Target, the uncharacterized Bacillus subtilis protein YunG: MEHVKYILKQSWSRHSSSKWTEECPSCGQCGVTALVIQDHFGGTIFKTRVDESWHFYNSINGVVYDFTSEQFQAPIEYQHIPSSREEAFLDTNEEQYQHLREAFSRHMNSISEET

Starting antibody Fv: VH: QVQLVQSGAEVKKPGASVKVSCKAFGYTFTNYLIHWVRQAPGQGLEWVGWINPNTGYTNYAQKFQGRVTMTRDTSISTAYMELSRLRSDDTAVYYCARSEIFEPALDIWGQGTMVTVSS VL: DIQMTQSPSSVSASVGDRVTIACRASESVDNEFNWYQQRPGKAPQLLIYAASSLQSGVPSRFSGSGSGTDFTLTINSLQPEDFATYYCQQGWLFKLTFGGGTKLEIK

Predicted complex (target, then binder):
Amino acid sequence: MEHVKYILKQSWSRHSSSKWTEECPSCGQCGVTALVIQDHFGGTIFKTRVDESWHFYNSINGVVYDFTSEQFQAPIEYQHIPSSREEAFLDTNEEQYQHLREAFSRHMNSISEET
Amino acid sequence: QVQLVQSGAEVKKPGASVKVSCKAFGYTFTNYLIHWVRQAPGQGLEWVGWINPNTGYTNYAQKFQGRVTMTRDTSISTAYMELSRLRSDDTAVYYCARSEIFEPALDIWGQGTMVTVSS
Amino acid sequence: DIQMTQSPSSVSASVGDRVTIACRASESVDNEFNWYQQRPGKAPQLLIYAASSLQSGVPSRFSGSGSGTDFTLTINSLQPEDFATYYCQQGWLFKLTFGGGTKLEIK
Repeated sequence: MEHVKYILKQSWSRHSSSKWTEECPSCGQCGVTALVIQDHFGGTIFKTRVDESWHFYNSINGVVYDFTSEQFQAPIEYQHIPSSREEAFLDTNEEQYQHLREAFSRHMNSISEET
Repeated sequence: QVQLVQSGAEVKKPGASVKVSCKAFGYTFTNYLIHWVRQAPGQGLEWVGWINPNTGYTNYAQKFQGRVTMTRDTSISTAYMELSRLRSDDTAVYYCARSEIFEPALDIWGQGTMVTVSS
Repeated sequence: DIQMTQSPSSVSASVGDRVTIACRASESVDNEFNWYQQRPGKAPQLLIYAASSLQSGVPSRFSGSGSGTDFTLTINSLQPEDFATYYCQQGWLFKLTFGGGTKLEIK
């Protein structure tokens, strides 16, 4: 859990979500993050209702992970509603997704230099 | 019984390649990472890399990048490690071992495969 | 790469003794730190994971402590089956590094 959060914090930027800030690097990142996590670790994508929007997160080997939960000021209710890559993509676009996927892979890969 | 069973010993010449197999029994193969770790005679343990059998994603130690390829066949619950351009200092016992995806502790080990590289 | 400095490289001890093995990481690895036992001619076996958690089936005379960069394996009241080589291992950020090993020999 903490390994992935560390790598994600290095990988999130305004290029993976327009809502990114230094104060909230996970803001606006839930759809794109759910997609990239599924690419690397497998599992399924879940969704839950937060206010008037869908919030996306991951289930891997039957365990639920919300890597963008830090964007919320208080704990949210997790409904574990099955979702899909198609639904998560409505929360992002191809450019943002490719940017995060490449950045995450770079930070995970053995050829990366620490920056 | 949870176990990992590896292919038999190999003797190779410098410049050749070797491919070692690791078959999983007694657990869901795609739920765990498979690591490869080697040990030269009389030496310590050296991590080579891991593969996620579910996604096929790999992560190699820098030393082996460009020479190692890890693959799997989920239909037979088997992982593979291929090491190319062998040299004498690649002589070692090669272990496969599993970990949980987010907990890199190697809780089950194969019996090891001796790879000898000599002219 | 995170470097692991394990000490001592060997130790002689008697049955019933208490032995302490140390390992230092060149950077913080939080609690992603594990200990293994390897008997001659056998594969390593996991003893301690997450710095201090005892693996199932491992006797309570084994204990691990530490966090960040400095870690210790302690064996209380050595038994004849404990004479083996011990390795530490860090796993921070999905990359693994082993210490150089400690050979525990009968005195």

Binder residues are marked HC for the heavy chain and LC for the light chain, and are numbered sequentially along each. All structures and binding outcomes here are computed, and none has been measured.

The site brings together the target's N-terminal helix (His3, Val4, Tyr6, Ile7), a helical stretch carrying His40 and Phe41, a neighboring patch of Ile60, Asn61 and Tyr65, and the helix end and loop from Ser105 onward. In the starting design, which is the first reference, CDR-L3 lies against the N-terminal helix, CDR-H2 covers target His40 and Met108, and CDR-H3 reaches the hydrophobic surface around target Phe41.

The first candidate is HC N59Q, in CDR-H2, where the asparagine hydrogen-bonds to the backbone of target Met108. With this substitution, affinity is predicted to decrease. The glutamine keeps that bond and adds one to target Asn109, while LC Trp92 loses contact with target Tyr6. The longer amide may shift the binder at the expense of packing elsewhere, though gains at other positions make this uncertain. The reference stands.

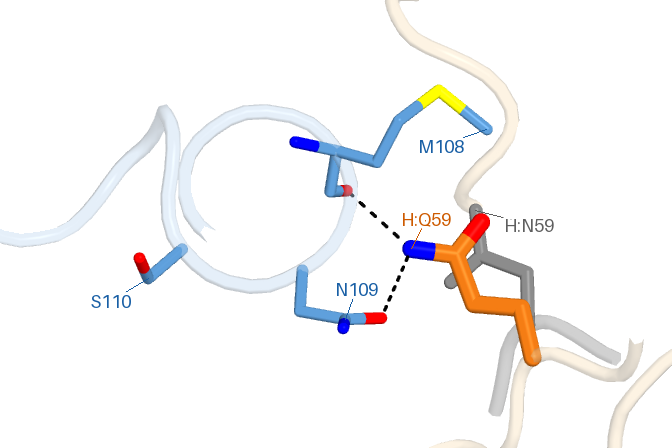
HC N59Q beside target Met108, Asn109 and Ser110, with the old side chain gray, the new one orange and the target's residues blue. Each close-up shows one of several predicted models, with close polar atoms joined by dashes; a bond that most other predictions lack is treated as absent in the text.

The next candidate combines HC Y57F, HC I101L, LC W92F and LC L93S. In the reference, HC Tyr57 rests on target His40 and Met108, and HC Ile101 on target Phe41. LC Trp92 and Leu93 both meet target His3 and Tyr6. This form of the binder is expected to grip the target far less tightly. It cannot be placed reliably on the target, so there are no contacts to interpret, and no single substitution can be blamed. The set is dropped.

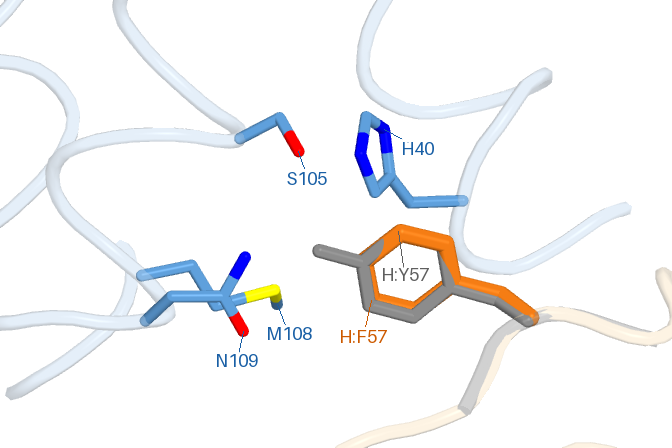
HC Y57F with target His40, Ser105, Met108 and Asn109.

LC L93F changes the CDR-L3 leucine that lies against target His3 and Tyr6 and hydrogen-bonds to His3 through its backbone. Predicted binding after the substitution is weaker. The modelled complex is too uncertain to show what the phenylalanine touches, but a rigid aromatic ring may be too bulky this close to the helix. The leucine stays.

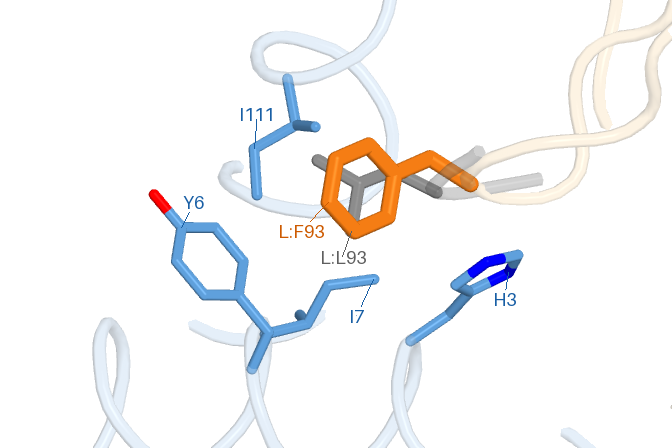
LC L93F with target His3, Tyr6, Ile7 and Ile111.

The binder is next changed by HC Y57F alone, which removes the hydroxyl from the CDR-H2 ring touching target His40 and Met108. What follows for binding is a slight predicted enhancement. The phenylalanine keeps both partners and also meets target Ser105 and Asn109. Without a hydroxyl to accommodate, the ring may settle a little closer to that helix. This candidate becomes the reference.

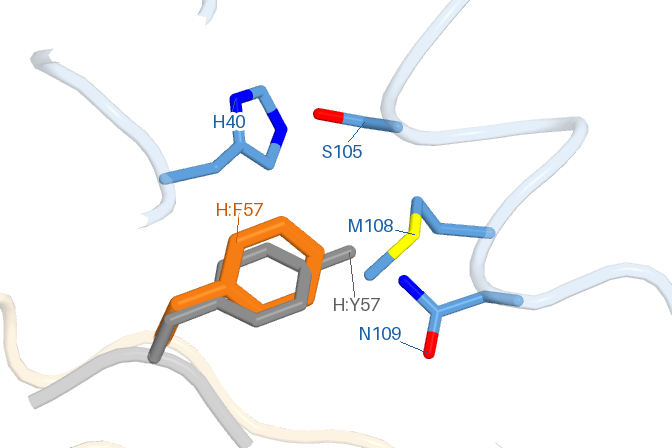
HC Y57F among target His40, Ser105, Met108 and Asn109.

LC L93P puts proline in place of the leucine that meets target His3 and Tyr6. If it is introduced, the computed verdict for binding is improvement. Proline keeps the Tyr6 contact, although in this model it lets go of His3, and LC Glu32 loses its hydrogen bond to the same histidine. The contacts alone do not explain the gain. Proline is compact and restricts the backbone, so it may hold CDR-L3 in a shape that suits the helix. The reference now carries HC Phe57 and LC Pro93.

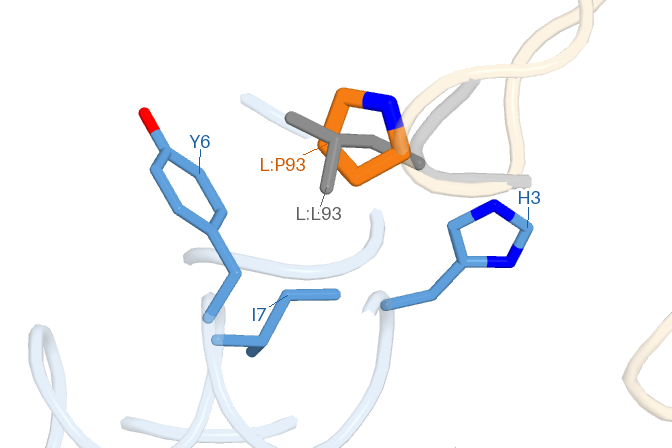
LC L93P with target His3, Tyr6 and Ile7.

HC I101Y replaces the CDR-H3 isoleucine that leans on target Phe41. In that event, modelled affinity decreases. Tyrosine retains Phe41 and extends to target Ile60, and other binder residues gain contacts at target Asn109 and Ser110. These additions do not account for the loss, though fitting a larger, more polar side chain may carry a cost in this background. The reference is unchanged.

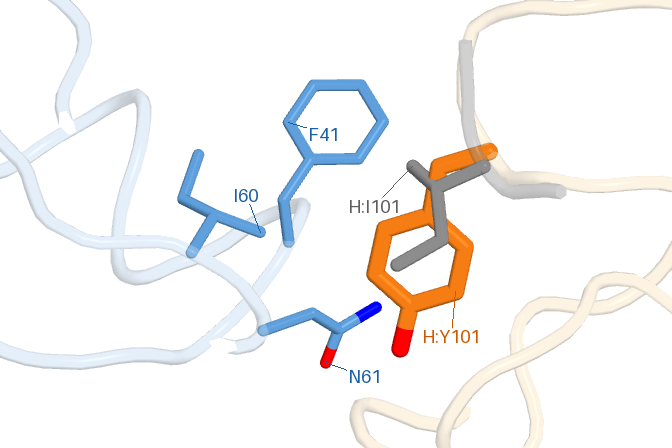
HC I101Y with target Phe41, Ile60 and Asn61.

LC G91D adds an acidic side chain in CDR-L3, where the glycine only grazes target His3. The G91D form is predicted to grip the target about as tightly as the reference. Aspartate likewise stays at the fringe of His3. Elsewhere, HC Gln62 gains hydrogen bonds to target Ser112, while HC Asn52 loses its bond to the backbone of target His40. These shifts may offset each other, and the substitution is not kept.

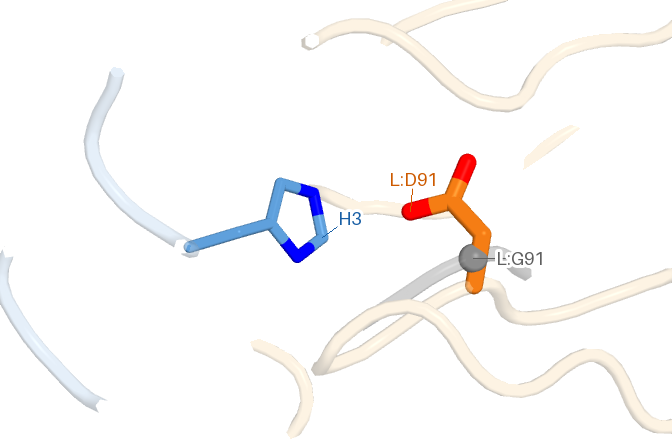
LC G91D with target His3.

LC P93W exchanges the proline resting on target Tyr6 for tryptophan. Binding after this change is computed to be much weaker. The indole reaches target Tyr6, Ile7, Ile111 and Glu114, but CDR-H2 loosens: HC Asn52 loses its bond to target His40, HC Thr55 its packing there, and HC Phe57 its contact with target Met108. Together with the phenylalanine result, this suggests that a large ring here pushes the binder out of register. Proline stays.

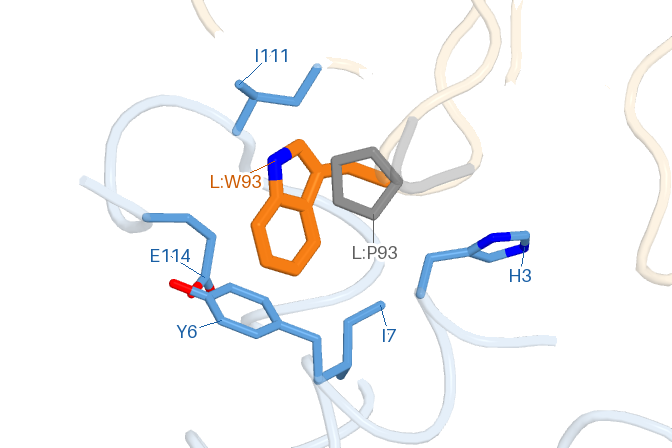
LC P93W with target His3, Tyr6, Ile7, Ile111 and Glu114.

HC F102I alters the CDR-H3 residue that sits among target Val4, Phe41, Ile60 and Tyr65. What follows for binding is a large predicted impairment. No dependable arrangement of the complex emerges. The likely reason is that a broad, flat ring spans this hydrophobic patch in a way that a smaller, branched side chain cannot. The reference keeps its phenylalanine.

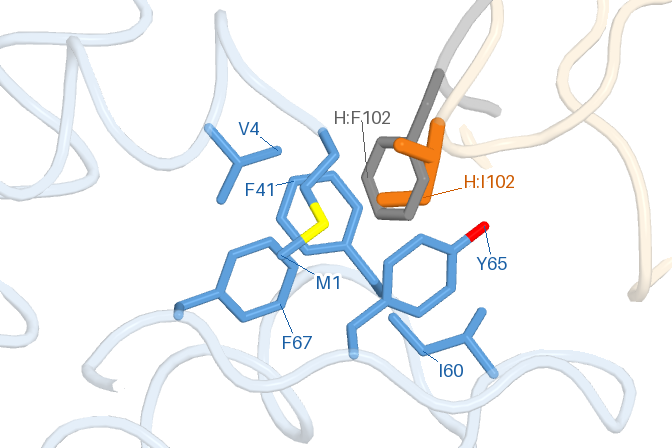
HC F102I with target Met1, Val4, Phe41, Ile60, Tyr65 and Phe67.

Another candidate combines HC T55V, HC F57Y, HC I101Y and LC G91S. In the reference, HC Thr55 touches target Asp39, His40 and Phe41 and bonds to the His40 backbone, while HC Phe57 covers target His40, Ser105 and Met108. HC Ile101 meets target Phe41, and LC Gly91 skirts target His3. If all four are introduced, the expected verdict is essentially no change.

HC Val55 keeps only the His40 packing, HC Tyr57 hydrogen-bonds to target Ser105 and Asn109, and HC Tyr101 adds target Ile60. Target His3 gains hydrogen bonds, including one with the backbone of LC Ser91. New polar bonds must repay the cost of displacing water, which may be why they bring no net gain. The reference stands.

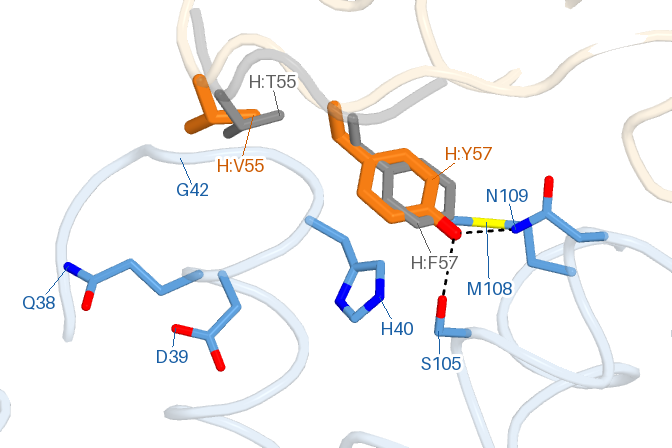
HC T55V and F57Y with target Asp39, His40, Ser105, Met108 and Asn109.

HC T58L changes a CDR-H2 threonine that only brushes target Asn109. With this substitution, affinity is predicted to stay about where it is. Leucine lies against target Ile111, and the binder's loop forms backbone hydrogen bonds with target Ile111 and Glu113, but HC Phe57 leaves target Met108. Contact with a probably flexible tail may merely make up for packing lost on the helix. The threonine is retained.

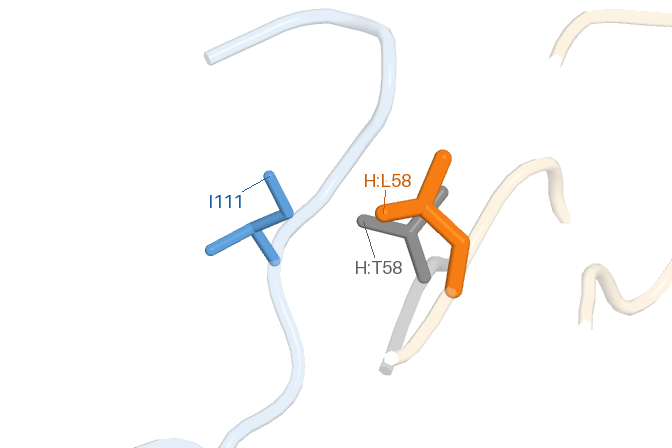
HC T58L with target Ile111.

HC F57Y and HC I101Y now come with LC F33L and LC K95R. HC Phe57 touches target His40, Ser105 and Met108, HC Ile101 touches target Phe41, and LC Lys95 touches target Asn109. LC Phe33, in CDR-L1, has no lasting target contact. This form is predicted to grip the target less tightly.

Here HC Tyr57 meets target Asp39 and His40 and gives up Ser105 and Met108. HC Tyr101 adds target Ile60, LC Arg95 bonds to the target Asn109 backbone and reaches Ser110, and LC Leu33 stays out of the interface. The displaced ring or altered packing within the light chain could be responsible, but their effects cannot be separated. The set is dropped.

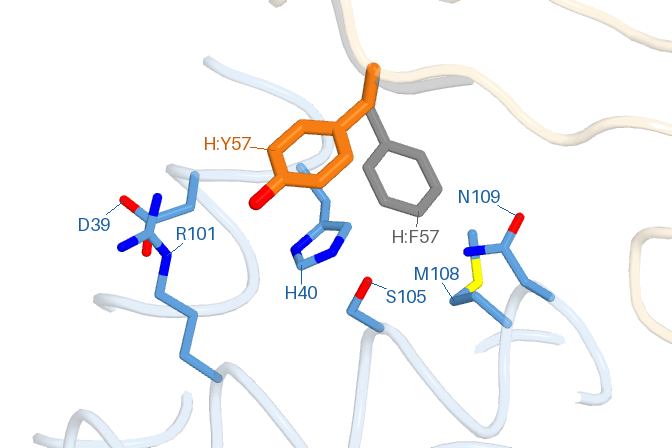
HC F57Y with target Asp39, His40, Arg101, Ser105, Met108 and Asn109.

The next combination is HC T55V, HC F57Y, HC I101Y and LC K95R. As before, HC Thr55 lies along target Asp39 to Phe41, HC Phe57 spans target His40, Ser105 and Met108, HC Ile101 meets target Phe41, and LC Lys95 meets target Asn109. Predicted binding after these substitutions is slightly stronger.

HC Tyr57 keeps the ring's packing and adds hydrogen bonds to target Ser105 and Asn109. HC Tyr101 covers target Phe41, Ile60 and Asn61, HC Val55 rests on target His40, and LC Arg95 only skims target Met108 to Ile111. The tyrosines may fit better in this company, but both also appear in the level and weaker combinations, so the gain belongs to the set. All four enter the reference.

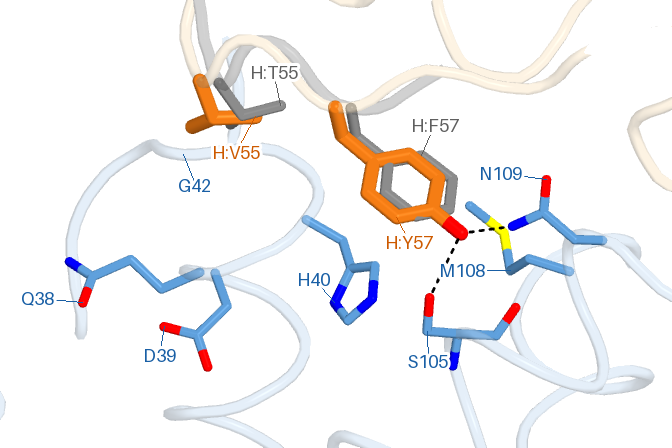
HC F57Y and T55V with target Asp39, His40, Ser105, Met108 and Asn109.

HC Y57A removes the ring that covers target His40, Ser105 and Met108, along with its hydrogen bonding to Ser105 and Asn109. What follows for binding is a computed impairment. Alanine hardly reaches His40, and a new contact between HC Pro104 and target His3 apparently does not compensate. An aromatic ring seems to be needed to bridge these two helices, and tyrosine stays.

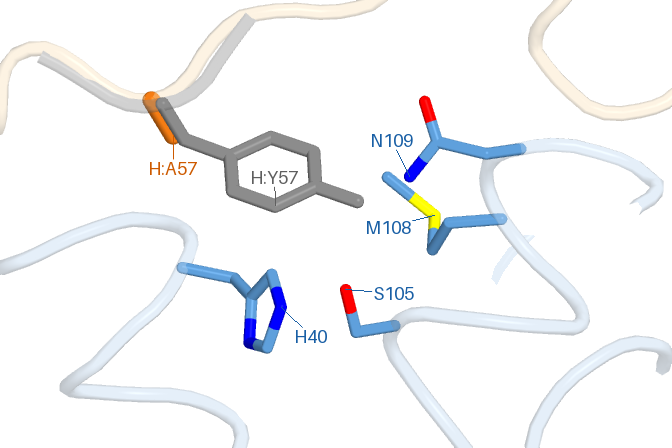
HC Y57A with target His40, Ser105, Met108 and Asn109.

A further candidate carries HC Y32F, HC Y101I, LC G91E and LC W92F. HC Tyr32, in CDR-H1, makes no consistent target contact, while HC Tyr101 covers target Phe41, Ile60 and Asn61. LC Gly91 grazes target His3, and LC Trp92 lies over target Glu2, His3 and Tyr6. If these are introduced, the predicted verdict is impairment.

HC Phe32 remains uninvolved, and HC Ile101 reaches only Phe41. LC Phe92 keeps the tryptophan's partners, and the backbones of LC Glu91 and Phe94 bond to target His3. Smaller side chains or the added charge may be costly, but neither is isolated. The reference is unchanged.

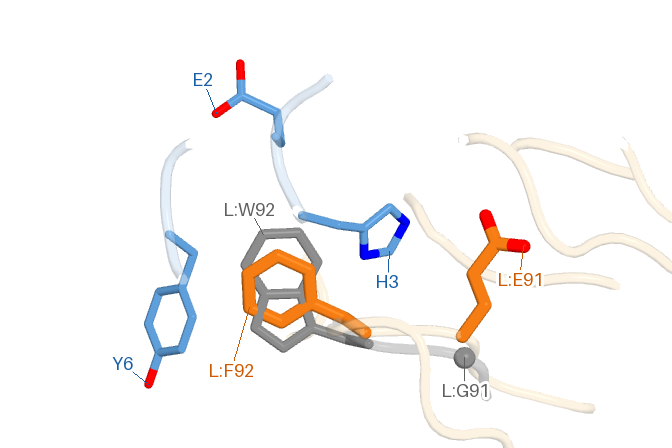
LC W92F and G91E with target Glu2, His3 and Tyr6.

LC E27Y replaces a CDR-L1 glutamate in marginal contact with target Ser112. In this event, affinity is expected to decrease. Tyrosine remains just as marginal, while HC Asn52 and Val55 lose their hold on target His40 and HC Tyr57 loses its bond to the target Ser105 backbone. The effect appears indirect, perhaps a small tilt of the whole Fv. The glutamate stays.

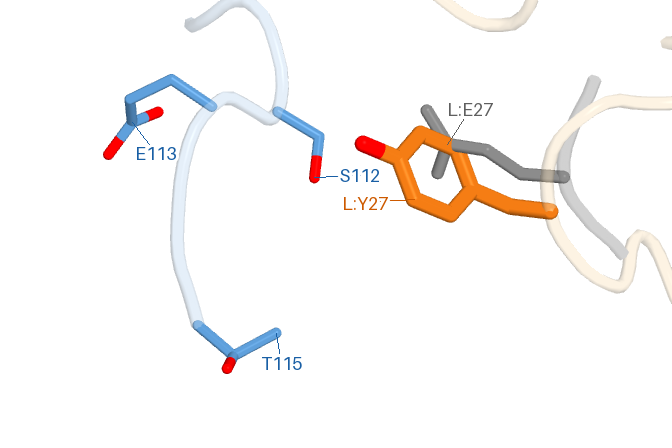
LC E27Y with target Ser112, Glu113 and Thr115.

The best design overall carries HC T55V, HC I101Y, LC L93P and LC K95R, with HC position 57 back at its original tyrosine: VH: QVQLVQSGAEVKKPGASVKVSCKAFGYTFTNYLIHWVRQAPGQGLEWVGWINPNVGYTNYAQKFQGRVTMTRDTSISTAYMELSRLRSDDTAVYYCARSEYFEPALDIWGQGTMVTVSS VL: DIQMTQSPSSVSASVGDRVTIACRASESVDNEFNWYQQRPGKAPQLLIYAASSLQSGVPSRFSGSGSGTDFTLTINSLQPEDFATYYCQQGWPFRLTFGGGTKLEIK

It is predicted to bind far better than the starting design, and its modelled interface is moderately confident.

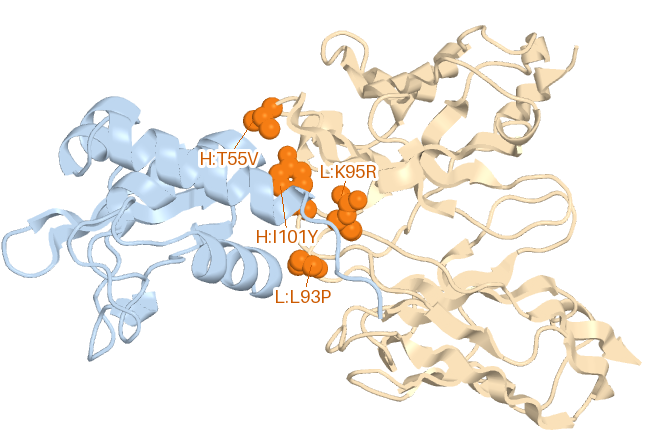
The whole final complex, with the target pale blue, the binder pale orange and the side chains that differ from the start as orange spheres.

Against this target, the predictions favor an aromatic core around target Phe41. HC Phe102 spans target Val4, Phe41, Ile60 and Tyr65, and isoleucine is a poor replacement. LC Phe94 links the target's N-terminal helix to Phe41 and Met108, and HC Trp50 also covers Met108, though neither is varied here. HC position 57 calls for a ring between target His40 and Met108: phenylalanine has a slight edge as a single change, while tyrosine in the best design also bonds to target Ser105 and Asn109. Beside target His3 and Tyr6, the predictions favor a compact, rigid proline at LC position 93, next to LC Trp92. HC Val55, HC Tyr101 and LC Arg95 are supported only as a set with HC Tyr57, and HC I101Y alone is unfavorable.

The predictions argue against large aromatics at LC position 93, removing the rings at HC positions 57 and 102, lengthening HC Asn59 to glutamine, and tyrosine at LC position 27. Candidates that reach further along the target's C-terminal tail show no predicted gain, and the models favor keeping CDR-H2 seated on target His40 and Met108.